Design review: a minibinder against a MalT-like TPR protein

This site on a MalT-like TPR region domain-containing protein from Mucilaginibacter poses a problem of mixed chemistry. Its mostly helical surface sets aromatic rings, methionines and leucines among charged and polar side chains, so a binder must cover greasy patches without stranding polar groups away from water.

Target sequence: MSAYLLLEREKAVMKAAQHHMRFHQYYEASYNFSALAELYVMENRLSEAKWYYLQSLLLSRRQGDQWHTFKNLSALGLIKADLGDIGQAQQDLSEARSIAVAMGRKTDVVDVDAKIYYVRTNKIWLPKSELRYADAAELPVKIK

Starting binder, 81 residues: MSKLRRLKIDPQALQDMEEMVALFPELLKSVYEQMLAIQEAGLEGEELSAEVEKLLASASKRQRNFLEMFTISEEEEAAAQ

Co-folded model of the target and the binder:
Amino acid sequence: MSAYLLLEREKAVMKAAQHHMRFHQYYEASYNFSALAELYVMENRLSEAKWYYLQSLLLSRRQGDQWHTFKNLSALGLIKADLGDIGQAQQDLSEARSIAVAMGRKTDVVDVDAKIYYVRTNKIWLPKSELRYADAAELPVKIK
Amino acid sequence: MSKLRRLKIDPQALQDMEEMVALFPELLKSVYEQMLAIQEAGLEGEELSAEVEKLLASASKRQRNFLEMFTISEEEEAAAQ
Repeated sequence: MSAYLLLEREKAVMKAAQHHMRFHQYYEASYNFSALAELYVMENRLSEAKWYYLQSLLLSRRQGDQWHTFKNLSALGLIKADLGDIGQAQQDLSEARSIAVAMGRKTDVVDVDAKIYYVRTNKIWLPKSELRYADAAELPVKIK
Repeated sequence: MSKLRRLKIDPQALQDMEEMVALFPELLKSVYEQMLAIQEAGLEGEELSAEVEKLLASASKRQRNFLEMFTISEEEEAAAQ
């Protein structure tokens, strides 16, 4: 995807997020924020990605959306580790693991354990790319 | 004549985001408190819009994107379901 197309998509997703926040559609806004964060990951803007994943996380917790909370924490764990915040990364991944166990999602527990191992050993279990974070993100949502 | 956005502050959205401010106080606390002060001053109409636009114009990009979540334009309000 070209830099121009990424910028246009970022603008559209930001506009959708702000619209949903203004009209108290917080479920939709949470998915807009994680989609926006994924776009920042594709641009290698990890500080911005972290910022919007944290906003998505706040909303997904309030909505009781366990799946989205799990995805947000999984992405945040890897991003925080790449930014050098190892303790916070471990906290996020530990919570993500607990949610995956509570949901009965054994494959996701295995995936989170791999991420915990990466953070603990400072080894990259996947190449640096959008794939390291993509399982925590959704496609952008258009303004209705 | 100027075609300025006519803005209102959404008190429910502003209240709902208090936890976000607490997570990022260095970035958000000052602009949040300024928005709250504008709301508490009881400003209306063009005076309210002017104060909100002044705050948005002085804010950083992250701060402005955050504050935009609490400001409703007349166009958006008219289009609301």

At the start, binder helix 1 runs past target H24, Y26 and L58, helix 2 meets target W51, and helix 4 reaches target Q18, M21 and E48. Strand 2 and helix 5 lie by target R22. Both chains have an R62, and every substitution is in the binder. All structures and outcomes here are computed predictions, with no experimental check.

Variant 1. A13S+M69Q changes a helix 1 alanine that grazes target M21, H24 and Y26, and a helix 4 methionine resting on target Q18, M21 and F33. Predicted binding is greatly improved, and both substitutions are kept. Binder Q69 holds target Q18 and M21 but leaves F33, while S13 has little contact. Binder K8 gains packing against target R22 and F23 and a hydrogen bond to the R22 backbone. That added grip may explain the gain, though neither substitution can be credited alone.

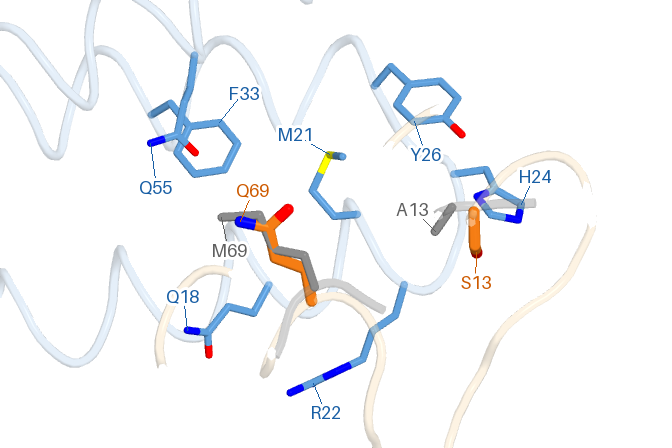
M69Q and A13S, with old side chains gray, new ones orange and target residues, including Q18, M21, H24 and F33, blue. The close-ups each come from a single predicted structure, whose polar contacts are dashed; a bond that most other predictions lack is treated as absent in the text.

Variant 2. D10S+Q69W replaces a loop aspartate hydrogen-bonded to target H24 and the glutamine against target Q18 and M21. It underperforms the best design so far by a wide margin in silico. Binder S10 loses the bond, and W69 leaves target Q18 while contacting M21, F33 and Q55. Either the missing bond or the bulky ring could be responsible.

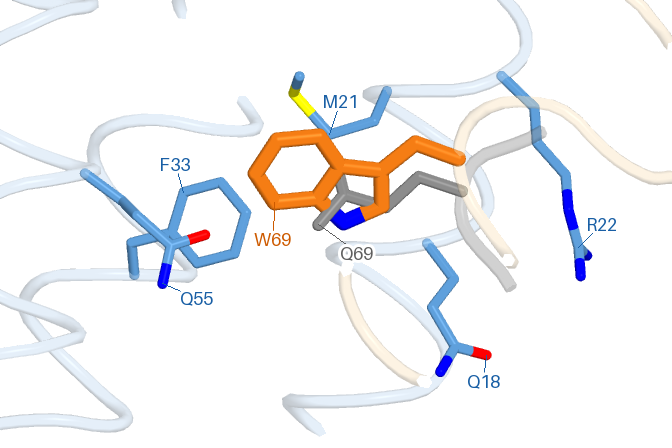
Q69W beside target Q18, M21, F33 and Q55.

Variant 3. In D16W+I72L, the outgoing aspartate touches target M21, hydrogen-bonds to Y26 and forms a salt bridge with target R62; the strand 2 isoleucine lies against target R22 and F23. Predicted binding is improved, and both are carried forward. Binder W16 covers target M21, Q55, L58 and L59, binder Q69 gains a hydrogen bond to Q55, and binder L72 retains only target R22. Burying this largely nonpolar patch plausibly outweighs the polar contacts lost, which include the salt bridge from binder E68 to target R22.

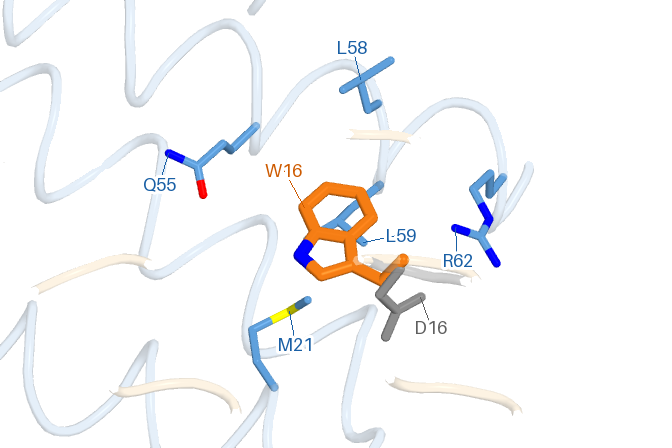
D16W among target M21, Q55, L58, L59 and R62, with the old binder laid onto the new pose.

Variant 4. E26D+F66L alters a helix 2 glutamate with no lasting target contact and a helix 4 phenylalanine that only brushes target Q55. Predicted binding is sharply reduced. Binder D26 remains unengaged and L66 skims target W51 and Q55, while binder Q69 loses its Q55 hydrogen bond and its packing on target Q18. The old residues may support the binder's shape, since their own target contacts explain little.

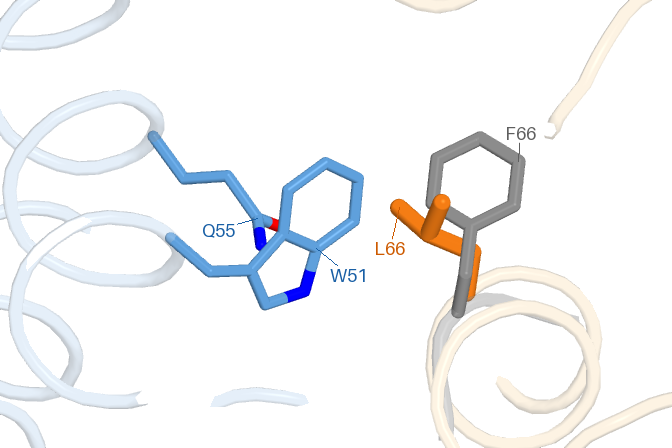
F66L near target W51 and Q55.

Variant 5. M20I+E68P replaces a helix 1 methionine lying on target W51 and Q55, and a helix 4 glutamate that contacts target Q18 and makes a backbone hydrogen bond to R22. The variant heavily underperforms in silico and adopts a different pose. Binder I20 merely grazes target M21, and P68 has no stable contact. Proline and β-branched isoleucine both suit helices less well than the residues they replace, so either may disturb the fit.

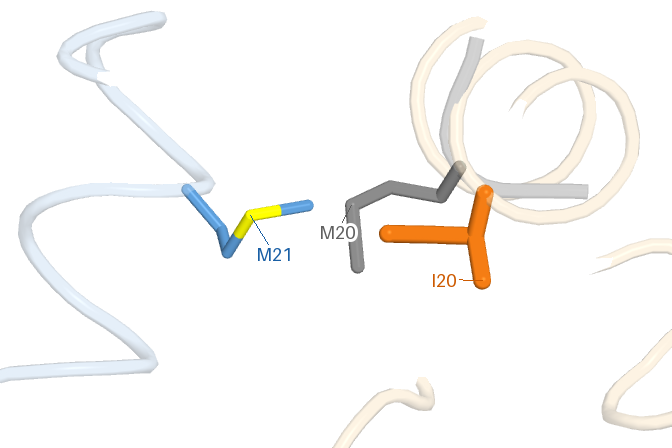
M20I near target M21, with the old binder superimposed on the new pose.

Variant 6. Q12T+S13W changes neighbours in helix 1: the glutamine rests on target H24, and the serine lightly touches target H24 and Y26. Predicted binding is reduced. Threonine preserves the H24 contact, but tryptophan engages no more than serine does, and binder K8 loses its bond to the target R22 backbone. The large ring apparently finds little to cover here.

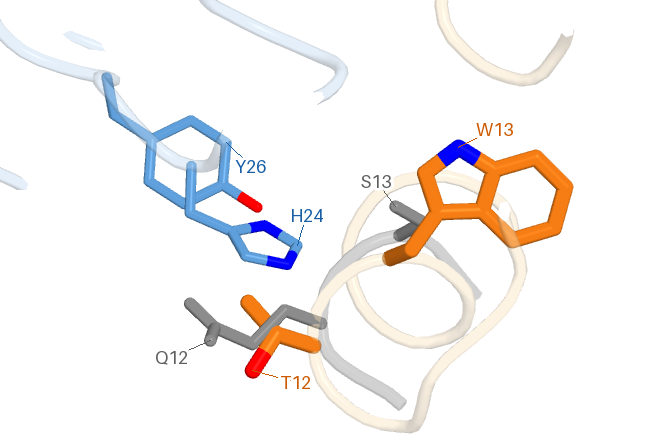
Q12T and S13W beside target H24 and Y26.

Variant 7. W16D+L72V exchanges the tryptophan on target M21, Q55, L58 and L59 and the leucine on target R22. The result is a large reduction in predicted binding. The pose shifts, and neither new residue keeps hold of the target. Loss of nonpolar coverage is a likely cause, but both side chains shrink together.

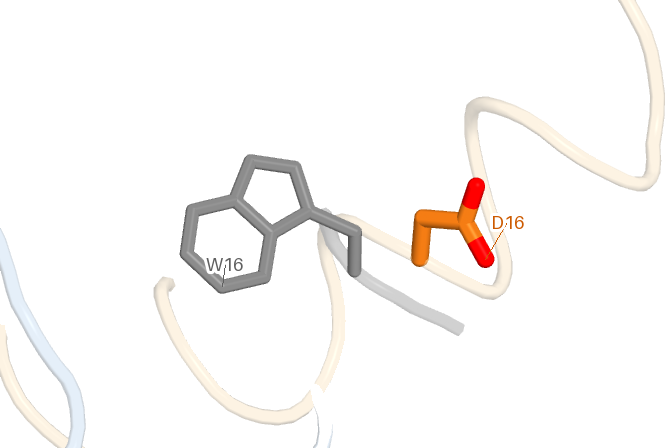
W16D, with the old binder laid onto the new pose and no target residue close enough to draw.

Variant 8. R62F+E76Y replaces two charged residues. Binder R62, in helix 4, hydrogen-bonds to target S47, pairs with E48 and leans on W51; binder E76, in helix 5, contacts target H19 and forms a salt bridge with R22. In silico, the variant underperforms severely. Phenylalanine lies against target E48, W51 and Y52, tyrosine disengages, and the pose shifts, with binder K8 losing target R22 and F23. Aromatic packing seems unable to replace these polar links.

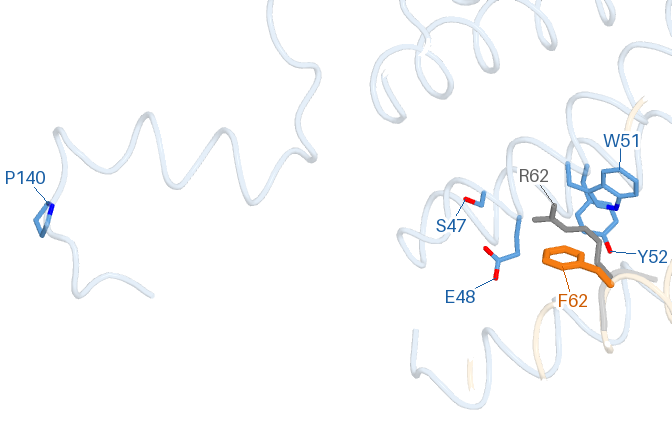
Binder R62F among target S47, E48, W51 and Y52.

Variant 9. F24E+A80E changes a loop phenylalanine on target W51 and L54 and a helix 5 alanine without persistent contact. Predicted binding is essentially unchanged, and the pair is not kept. Binder E24 retains target W51 alone, while binder E80 hydrogen-bonds to target H19 and touches F23. A loss and a gain may cancel, or both may matter little.

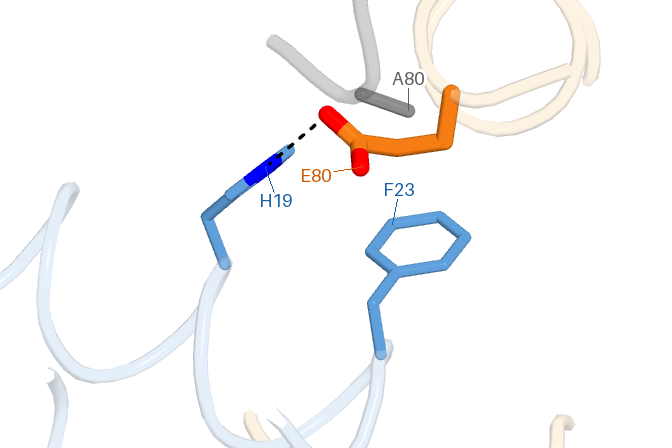
A80E beside target H19 and F23.

Variant 10. L23M+S60M substitutes a helix 1 leucine against target L58 and a loop serine with no regular target partner. Predicted binding is greatly reduced. Binder M23 reaches target L54 as well as L58, binder F24 loses that L54 contact, and binder E33 comes close to target D85. Repulsion between these acids or an altered loop could contribute, but new hydrogen bonds to target S47 and E48 leave the explanation uncertain.

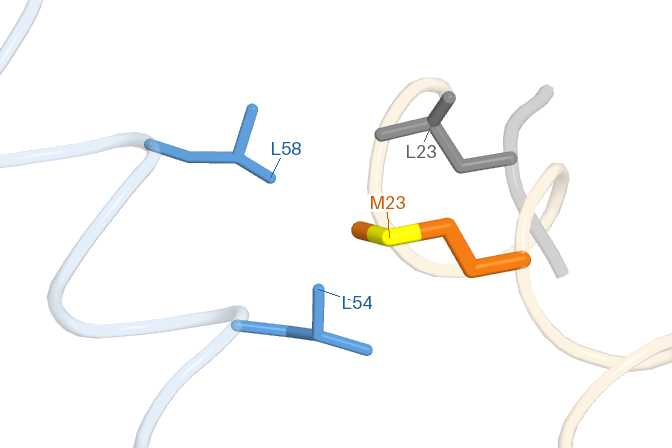
L23M beside target L54 and L58.

Variant 11. Q12E+A80E puts acids in place of the glutamine on target H24 and the unengaged helix 5 alanine. It performs about level with the best design so far in silico and is not carried forward. Binder E12 still rests on target H24, suggesting that this position tolerates a charge. Binder E80 finds no steady partner this time, so its earlier bond to target H19 looks unreliable.

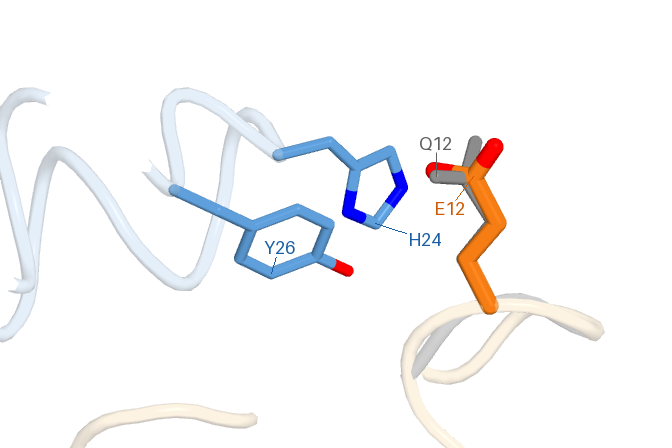
Q12E near target H24 and Y26.

Variant 12. F24N+N65D changes the phenylalanine on target W51 and L54 and a helix 4 asparagine that touches target M14 and makes a backbone hydrogen bond to Q18. Predicted binding stays about the same, and neither is adopted. Binder N24 keeps target W51, and binder D65 preserves both of the asparagine's contacts, probably because its shape is similar. As in variant 9, the ring at binder position 24 appears dispensable.

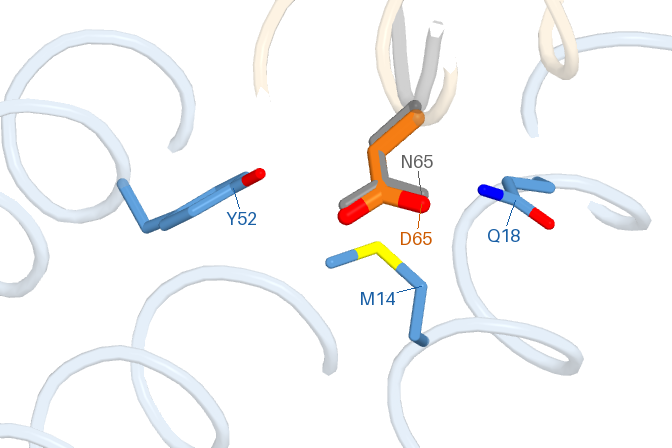
N65D among target M14, Q18 and Y52.

Variant 13. E26Y+A80L enlarges side chains in helices 2 and 5, neither in sustained contact with the target. Predicted binding is effectively unchanged, so the best design so far stands. Neither new residue engages the target, which probably explains the indifference. Binder E68 regains its salt bridge to target R22, as in variants 9 and 12, without evident benefit.

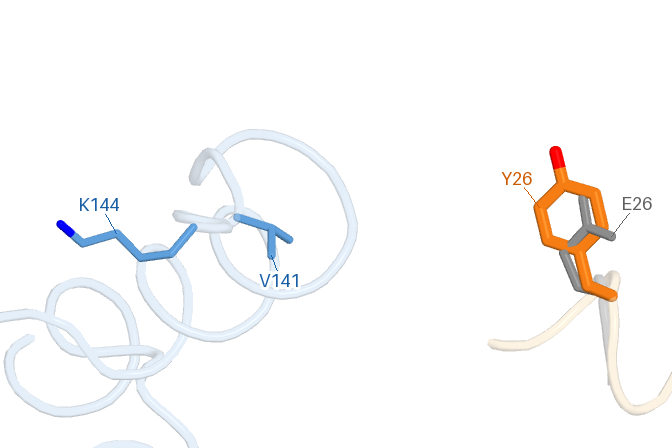
E26Y with target V141 and K144.

Variant 14. Q12E+W16D replaces the glutamine on target H24 and the tryptophan spanning target M21, Q55, L58 and L59. It strongly underperforms in silico. Both acids hydrogen-bond to target Y26, and binder D16 touches target M21 and pairs with target R62, but leaves the rest of the tryptophan's patch. Because Q12E is tolerated in variant 11, W16D is the likely cause: nonpolar coverage seems worth more here than a salt bridge.

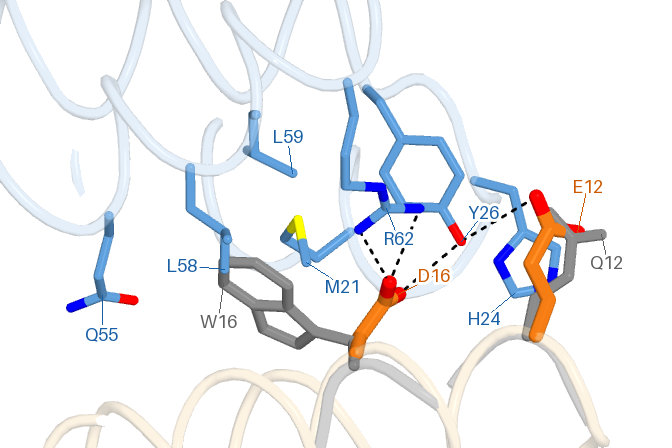
W16D and Q12E with target M21, H24, Y26, Q55, L58, L59 and R62.

Variant 15. L28W+E68Y changes a helix 2 leucine at the edge of target W51 and the glutamate that meets target Q18 and R22. Predicted binding is much reduced. Binder W28 now lies on target W51, but binder L27 loses that contact. Binder Y68 keeps target Q18 without the backbone bond to R22, and binder E76 loses its salt bridge to that arginine. The variant may simply trade one W51 partner for another while loosening its hold on R22.

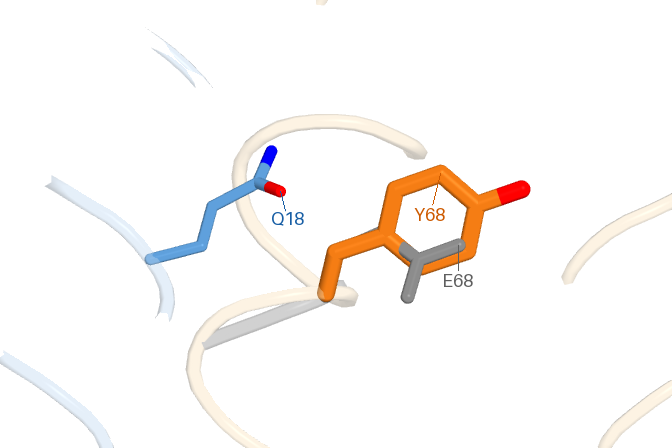
E68Y beside target Q18.

Variant 16. T71I+L72I alters strand 2, where the threonine makes a backbone hydrogen bond to target R22 and the leucine rests against the same residue. The variant outperforms the best design so far in silico, and both substitutions are kept. Binder I71 preserves the bond, and I72, the starting residue restored, reaches target F23 as well as R22. Binder E68 regains its salt bridge, although binder R5 brings a like charge near target R22. Isoleucine's preference for strands and the added packing may both help.

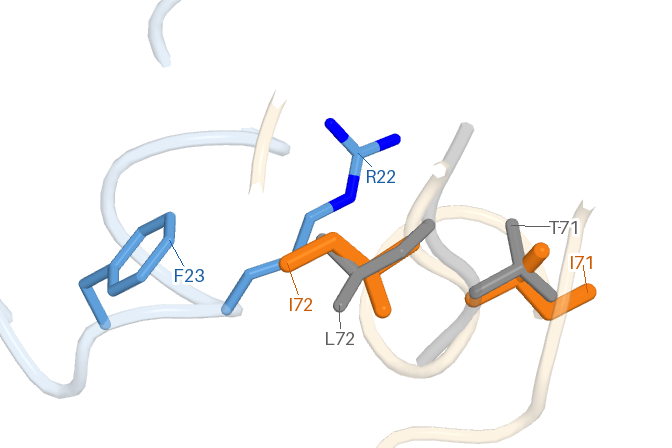
L72I and T71I beside target R22 and F23.

Variant 17. N65L+E68T replaces the asparagine at target M14 and Q18 and the glutamate that touches target Q18 and holds R22 by both a backbone bond and a salt bridge. Predicted binding is steeply reduced. Binder L65 keeps target M14 but loses the backbone bond to Q18. Binder T68 hydrogen-bonds to target Q18 and retains the backbone bond to R22, without the salt bridge. Disruption of this polar network is a plausible cause, though the two effects cannot be separated.

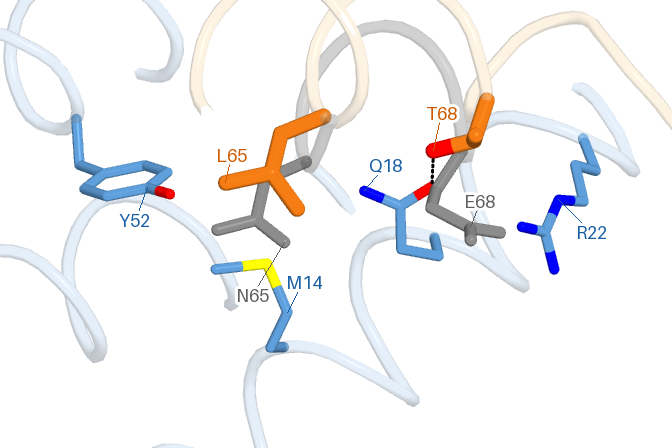
N65L and E68T among target M14, Q18, R22 and Y52.

The best design overall is variant 16, which carries A13S+D16W+M69Q+T71I relative to the start. Its predicted binding is greatly improved over the starting binder, and its interface is modelled with confidence.

Final sequence: MSKLRRLKIDPQSLQWMEEMVALFPELLKSVYEQMLAIQEAGLEGEELSAEVEKLLASASKRQRNFLEQFIISEEEEAAAQ

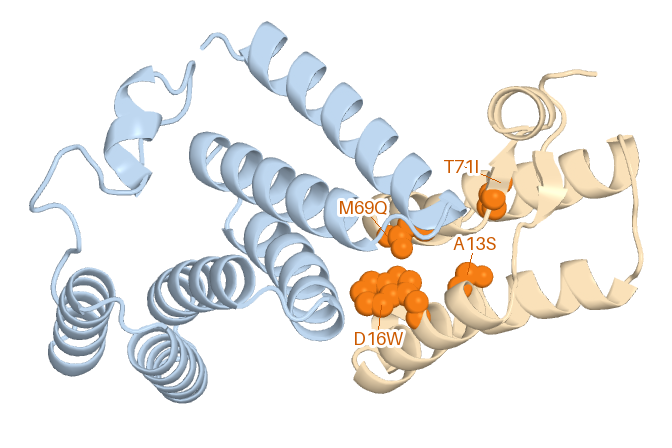
The final complex, with the target pale blue, the binder pale orange and side chains that differ from the start as orange spheres.

The predictions favor a binder that combines nonpolar coverage with specific polar links. The best-supported preference is tryptophan over aspartate at binder position 16, covering target M21, Q55, L58 and L59. Nearby, hydrophobic binder M20, L23 and L27 cover target W51 and L58, and glutamine at binder position 69 contacts target M21 while hydrogen-bonding to Q55. Binder R62 supplies a positive charge and hydrogen bonds at target E48 and S47, and a small asparagine or aspartate fits at binder position 65. Around target R22 and F23, the favored arrangement is binder K8, glutamates at 68 and 76, and isoleucines at 71 and 72.

Because substitutions come in pairs, these preferences remain inferences. The predictions argue against aromatics at binder positions 62 and 76 together, and for caution with tryptophan at 13, 28 or 69 and with changes to D10, M20, L23, S60 or F66. Proline, tyrosine and threonine at binder position 68 all accompany large predicted losses, although the glutamate's salt bridge alone does not track the outcomes. Binder positions 24 and 80 appear the most forgiving.